# Fitting a nanobody to a helix, a strand edge and charged loops

An exposed β-strand edge offers hydrogen bonds to any backbone that can line up with it, but the partner's side chains must also suit the surroundings. On this Roadblock/LAMTOR2 domain-containing protein, those included a hydrophobic helical patch and loops that mixed positive and negative charges. A nanobody (VHH) had to accommodate all of them at once.

All structures were computed, and each outcome reflects how a prediction model rated the interface, with nothing measured.

Target sequence: MVAEALDRLHDRHPGCETLAFADLSTQMVLITNAKTTFRREGLDSLCAEAALAFGTDREPAIGDGAARTVFVATRDHLRIYLRSAHEPHDVLCCVCAHDTAIDFFLQDARACLETISHDV

Starting nanobody: QVQLQESGGGLVQAGGSLRLSCAASGYTFSEYSMAWYRQAPGKEREFVAAISFAGRTMYADSVKGRFTISRDNAKNTVYLQMNSLKPEDTAVYYCAAYVRRSRTTFAYWGQGTQVTVSS

Residues are numbered sequentially along each chain, without an antibody numbering scheme. Each mutant was built from and compared with the working design, the best sequence up to that point.

## Binding loops across the target's helix and strand

The first mutant combined R56E in CDR2 with R100V in CDR3. The binder's Arg56 had rested against target Asp57, while its Arg100 had hydrogen-bonded to the backbone of target Gly65 and touched Ala66 and Ala67. The pair ranked far worse than the starting design. No reliable binding pose emerged. Placing a carboxylate near Asp57 could have caused repulsion, and valine could not have reproduced arginine's side-chain hydrogen bond, but the two effects were not separated.

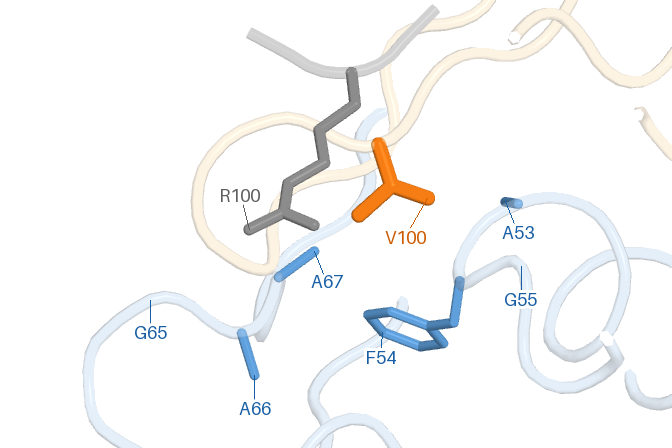
R100V laid onto the earlier design's pose, with the old side chain gray, the new one orange and target residues, including Gly65, Ala66 and Ala67, blue. Here and below, any dashes link polar atoms that lie close in one sampled model; only those that persist from model to model count as bonds in the text.

Y98W and A107I came together in CDR3. The binder's Tyr98 had lain against Glu49, Leu52 and Ala53 of the target helix, hydrogen-bonding to Glu49. Its Ala107 had paired backbones with target Phe71 and touched Val72. This mutant was predicted to diminish binding, and its placement was uncertain. Both substitutions added bulk at existing contacts, so crowding at either was plausible.

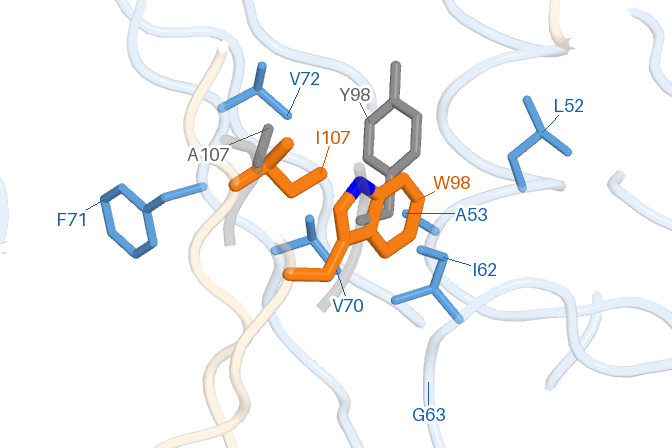
Y98W and A107I with target residues including Leu52, Ala53, Phe71 and Val72.

A107M changed only the alanine that met target Phe71 and Val72. It scored far below the working design and gave no dependable pose. Backbone pairing held this position close to the target strand, where a long, flexible methionine may have been hard to accommodate.

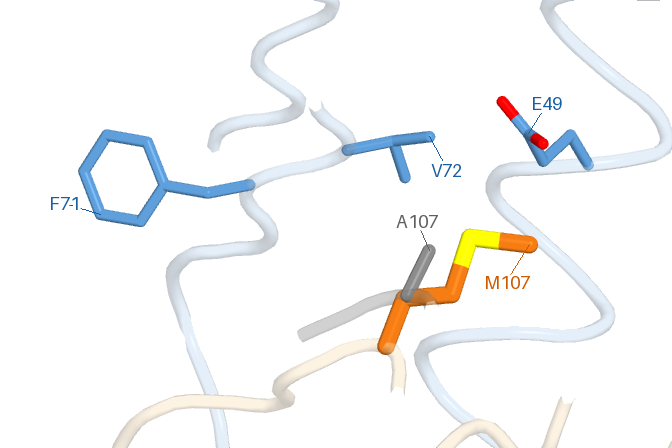
A107M with target Glu49, Phe71 and Val72.

A54G removed the methyl group from a CDR2 alanine that had no consistent contact with the target. The mutant ranked worse and could not be placed with confidence. Contacts did not explain the loss, although glycine may have made the loop too flexible.

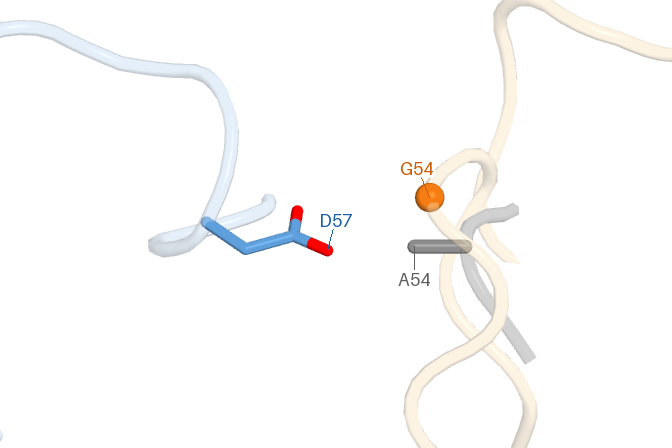
A54G with target Asp57.

## CDR1 and the CDR3 contact with the helix

Another mutant paired Y32F with Y98R. The binder's Tyr32, in CDR1, had no lasting target contact, whereas Tyr98 had covered target Glu49, Leu52 and Ala53. Together the substitutions were predicted to destabilize the complex severely. The binding geometry remained unresolved. Arginine might in principle have paired with Glu49, but it would also have put a flexible, charged chain on a hydrophobic patch. The pair alone could not show which substitution was responsible.

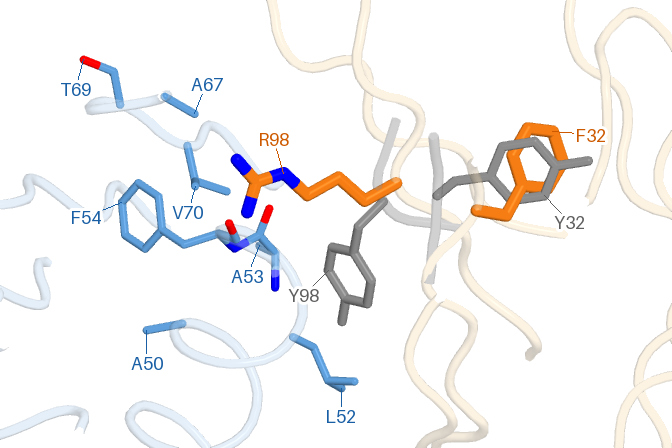
Y98R and Y32F laid onto the earlier design's pose, with target residues including Leu52, Ala53 and Val70.

Y98W was then made alone, enlarging the ring that had met the target helix. It ranked far worse, with no trustworthy pose. The indole was probably a poor fit for a space suited to a single ring. The loss had been milder when A107I accompanied it, which cautioned against assuming that every larger residue at binder position 107 was harmful.

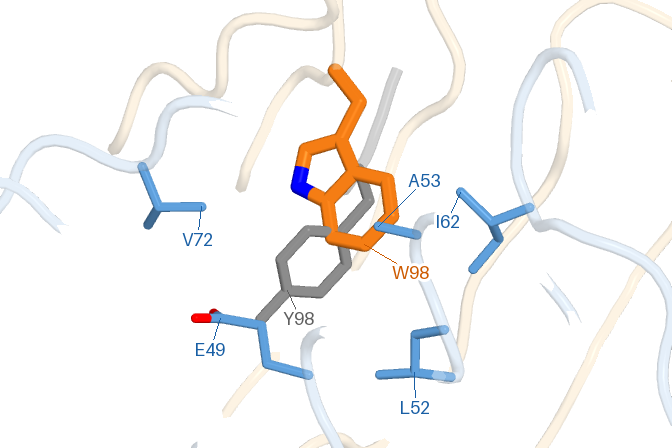
Y98W with target Glu49, Leu52, Ala53, Ile62 and Val72.

Y98P replaced the same helix-facing tyrosine with proline. Predicted binding fell sharply, and no convincing arrangement was found. Proline removed both the aromatic surface and a backbone NH, so it may have cost packing while also distorting the base of CDR3.

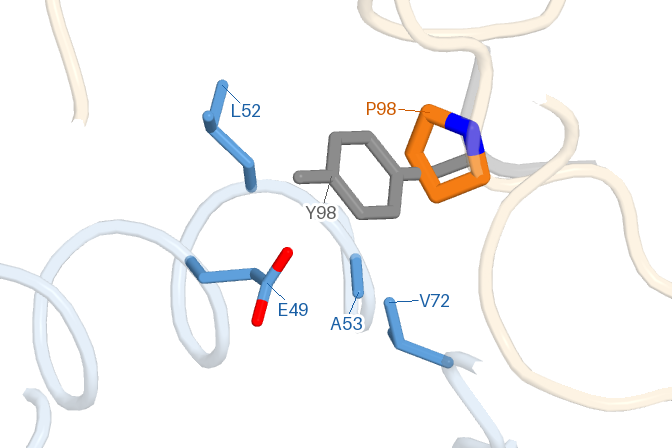
Y98P laid onto the earlier design's pose, with target Glu49, Leu52, Ala53 and Val72.

Y32F on its own removed just the hydroxyl from a tyrosine that had no regular partner on the target. This mutant scored below the working design, and its pose was uncertain. No lost contact accounted for the result, though the hydroxyl may have helped to organize or solvate CDR1.

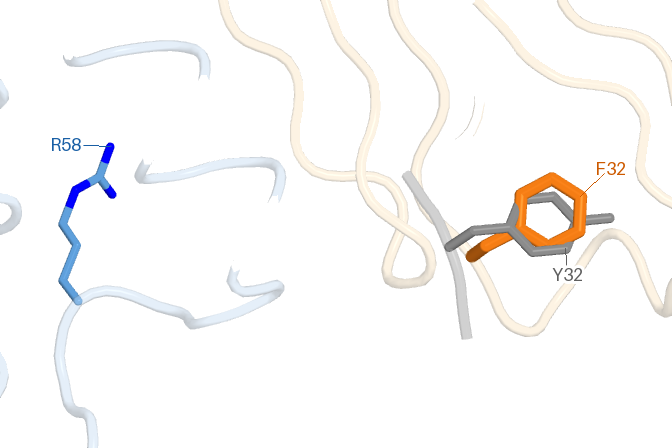
Y32F with target Arg58.

## Charges facing the target's loops

E31V replaced the CDR1 glutamate that had formed a salt bridge with target Arg58. The substitution was predicted to diminish binding greatly. The nanobody could not be positioned reliably, but the loss of that charge pair was a likely cause, since a short, nonpolar valine had little to offer a guanidinium group.

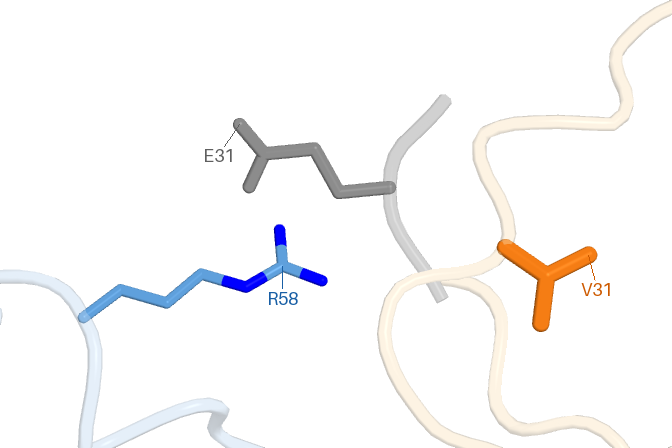
E31V laid onto the earlier design's pose, with target Arg58.

R103D reversed a charge in CDR3. The binder's Arg103 had lain against target Asp64, forming a salt bridge with it and a hydrogen bond to its backbone. It had also paired backbones with target Arg68 and Thr69, with its positive charge close to that of Arg68. The mutant ranked far better and became the working design.

Asp103 kept the backbone pairing and gave up the Asp64 contacts. Elsewhere, binder Glu31 gained a backbone hydrogen bond to target Arg58, and framework Gln39 gained a hydrogen bond to target Asp76. Relief of the repulsion from Arg68 probably outweighed the lost salt bridge, although no new salt bridge appeared at this position. An attractive contact had evidently been a poor guide to the residue's overall fit.

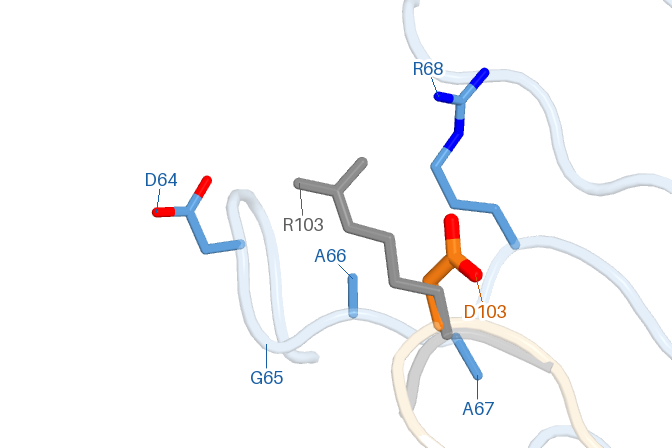
R103D with target Asp64, Gly65, Ala66, Ala67 and Arg68.

With Asp103 in place, Y32D introduced a carboxylate where the binder's tyrosine had only grazed target Arg58. It scored below the working design. Asp32 found no consistent partner. Binder Ala54 now touched target Asp57, but binder Arg100 came near the like-charged target Arg58. The binder also lost the hydrogen bond from Gln39 to target Asp76 and a salt bridge from Arg56 to target Asp57. Since phenylalanine had also fared worse here, tyrosine's ring and hydroxyl may both have supported the surrounding loops.

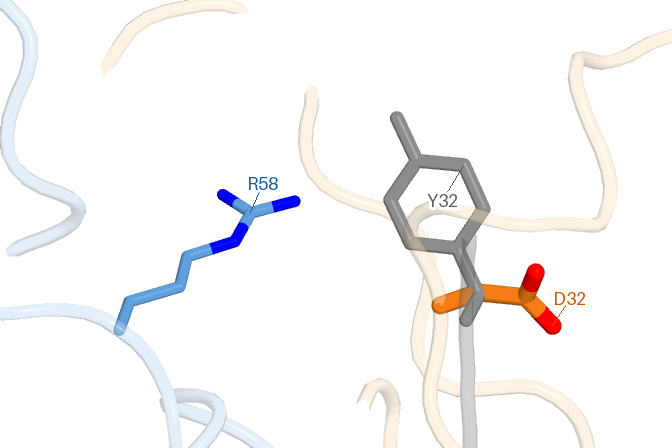
Y32D with target Arg58.

## The strand edge and neighbouring packing

T105V exchanged a hydroxyl for a methyl group in CDR3. The binder's Thr105 had touched target Ala53 and Val70 while pairing backbones with Thr69 and Phe71. The substitution was predicted to stabilize the complex and was carried forward with R103D. Val105 made the same contacts. Valine preserved threonine's branched, strand-friendly shape, so the likely gain came from presenting a fully nonpolar side chain to nonpolar neighbours.

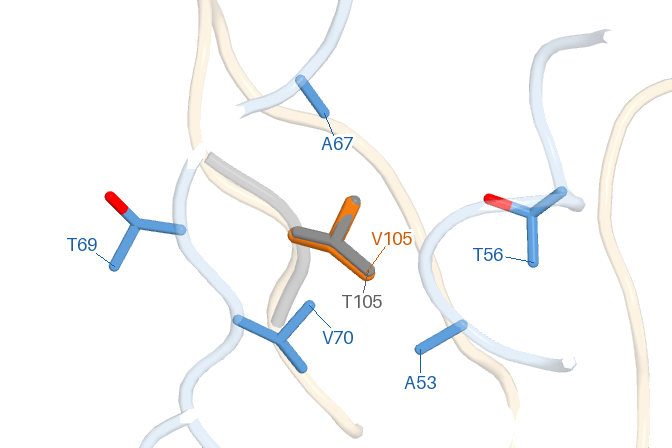
T105V with target residues including Ala53, Thr69 and Val70.

F53P and T104A were introduced together. In CDR2, Phe53 had rested on target Gly55, Asp57 and Arg58, and in CDR3, Thr104 had touched target Thr69 and Phe71. The mutant scored far below the working design.

Ala104 retained its partners, but Pro53 had no lasting contact, and the nanobody shifted. Binder Tyr98 reached target Ile62, binder Ser33 left target Leu52, and framework Glu44 and Arg45 lost their hold on target Asp76. This pattern pointed toward the missing aromatic ring or an altered CDR2 backbone, though neither substitution was tested alone.

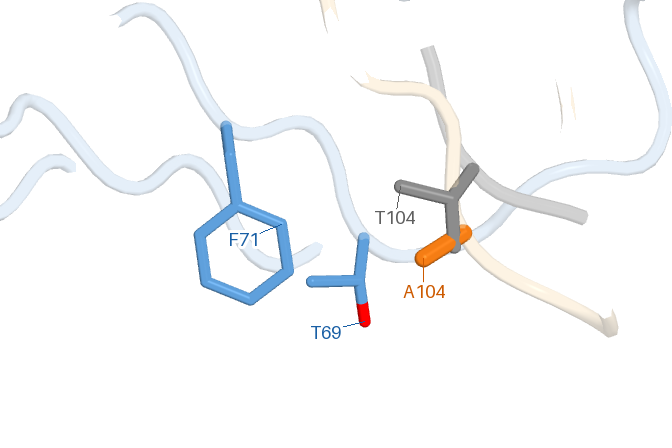
T104A with target Thr69 and Phe71.

## The helical patch and its adjoining loop

A35V enlarged a CDR1 alanine that had only brushed target Leu52. A large drop in binding was predicted. Val35 did contact target Leu52 and Ile62, but the nanobody sat differently. Its Ser33 moved from target Leu52 to Ile62, its Glu44 moved from target Asp76 to Glu41 and Gly42, and its Tyr37 lost a hydrogen bond to target Glu49. The extra bulk seemed to buy local packing at the expense of the wider fit.

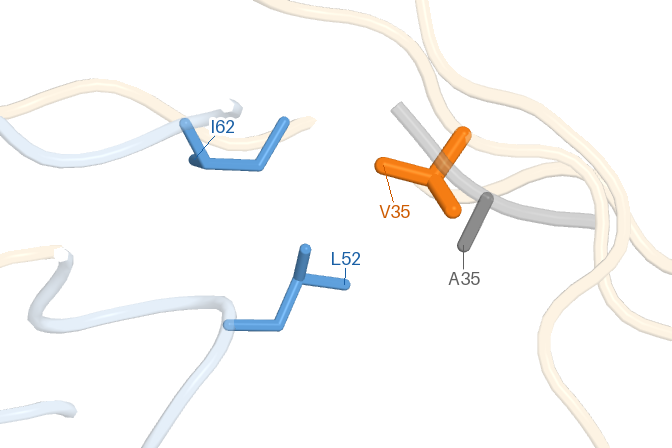
A35V with target Leu52 and Ile62.

R100H replaced the CDR3 arginine that had hydrogen-bonded to the backbone of target Gly65 and lain along Ala66 and Ala67. The mutant ranked far worse. His100 instead bonded to the backbone of target Ile62 and touched Asp64. In the altered pose, binder Tyr37 traded its hydrogen bond to target Glu49 for contact with Leu52, binder Tyr98 met target Ile62, and binder Glu44 left target Asp76. Arginine's reach and charge probably suited this loop, a reading also consistent with the earlier mutant containing R100V.

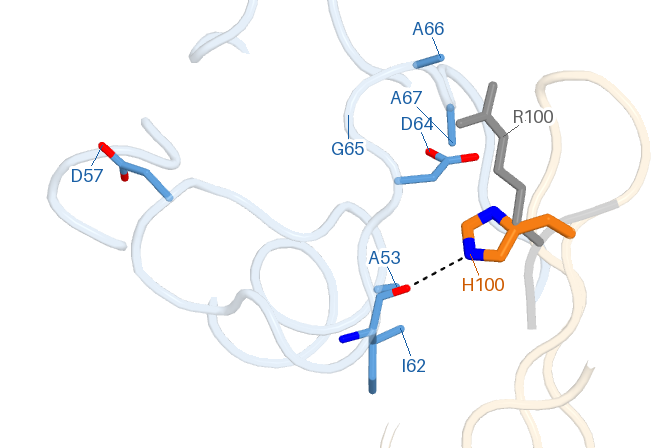
R100H with target residues including Ile62, Asp64, Gly65 and Ala67.

S33P and Y98F changed two residues facing the helix. The binder's Ser33 had touched target Leu52, and its Tyr98 had covered Glu49, Leu52 and Ala53 while hydrogen-bonding to Glu49. The pair was predicted to boost binding, and both substitutions entered the working design.

Pro33 still met Leu52, and Phe98 kept Leu52 and Ala53 while losing Glu49. Binder Phe53 also lost its contact with target Gly55. Proline may have stiffened CDR1 and offered a more hydrophobic surface, while phenylalanine preserved the ring size and shape that tryptophan, arginine and proline had changed at position 98. Neither substitution could be credited alone, but the tyrosine hydroxyl was dispensable in this combination.

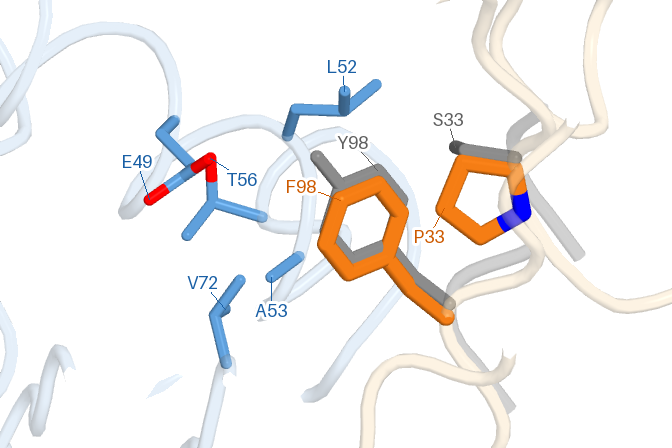
Y98F and S33P with target residues including Glu49, Leu52 and Ala53.

## The interface as a whole

The best design overall carried S33P, Y98F, R103D and T105V, and it ranked far better than the start.

Final nanobody: QVQLQESGGGLVQAGGSLRLSCAASGYTFSEYPMAWYRQAPGKEREFVAAISFAGRTMYADSVKGRFTISRDNAKNTVYLQMNSLKPEDTAVYYCAAFVRRSDTVFAYWGQGTQVTVSS

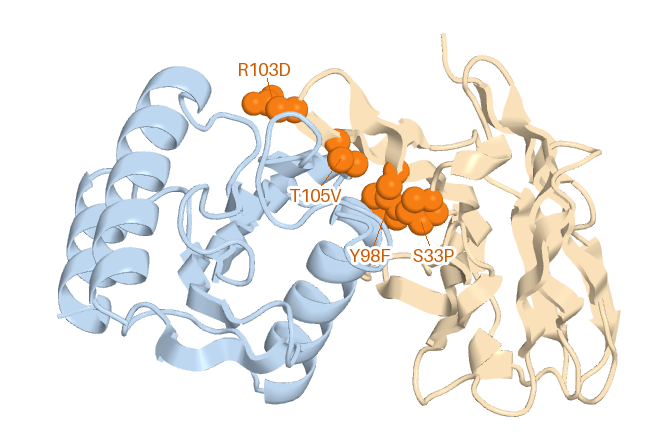
The whole final complex, with the target pale blue, the binder pale orange and side chains that differ from the start as orange spheres.

Along the target's strand edge, the predictions favored a CDR3 that paired backbones through binder positions 103, 105 and 107. Aspartate was preferred to arginine at 103, near target Arg68, and valine to threonine at 105, against target Ala53 and Val70. Binder Thr104, Phe106 and Trp109 added packing along the strand.

Over the helix, the favored binder combined Pro33 and a single aromatic ring at 98 with a small Ala35, leaving Tyr37 to hydrogen-bond to target Glu49. Facing the loops, it kept an acidic Glu31, an aromatic Phe53 and an intact Tyr32. Its Arg56 and Arg100 formed salt bridges with target Asp57 and Glu59 respectively, while framework Gln39, Glu44 and Arg45 met target Asp76.

The predictions argued against extra bulk at binder position 35, glycine at 54, methionine at 107, shorter replacements for Arg100, and tryptophan, arginine or proline at 98. They favored closely fitting nonpolar side chains over the helix and strand, with surrounding charges suited to all of their neighbours.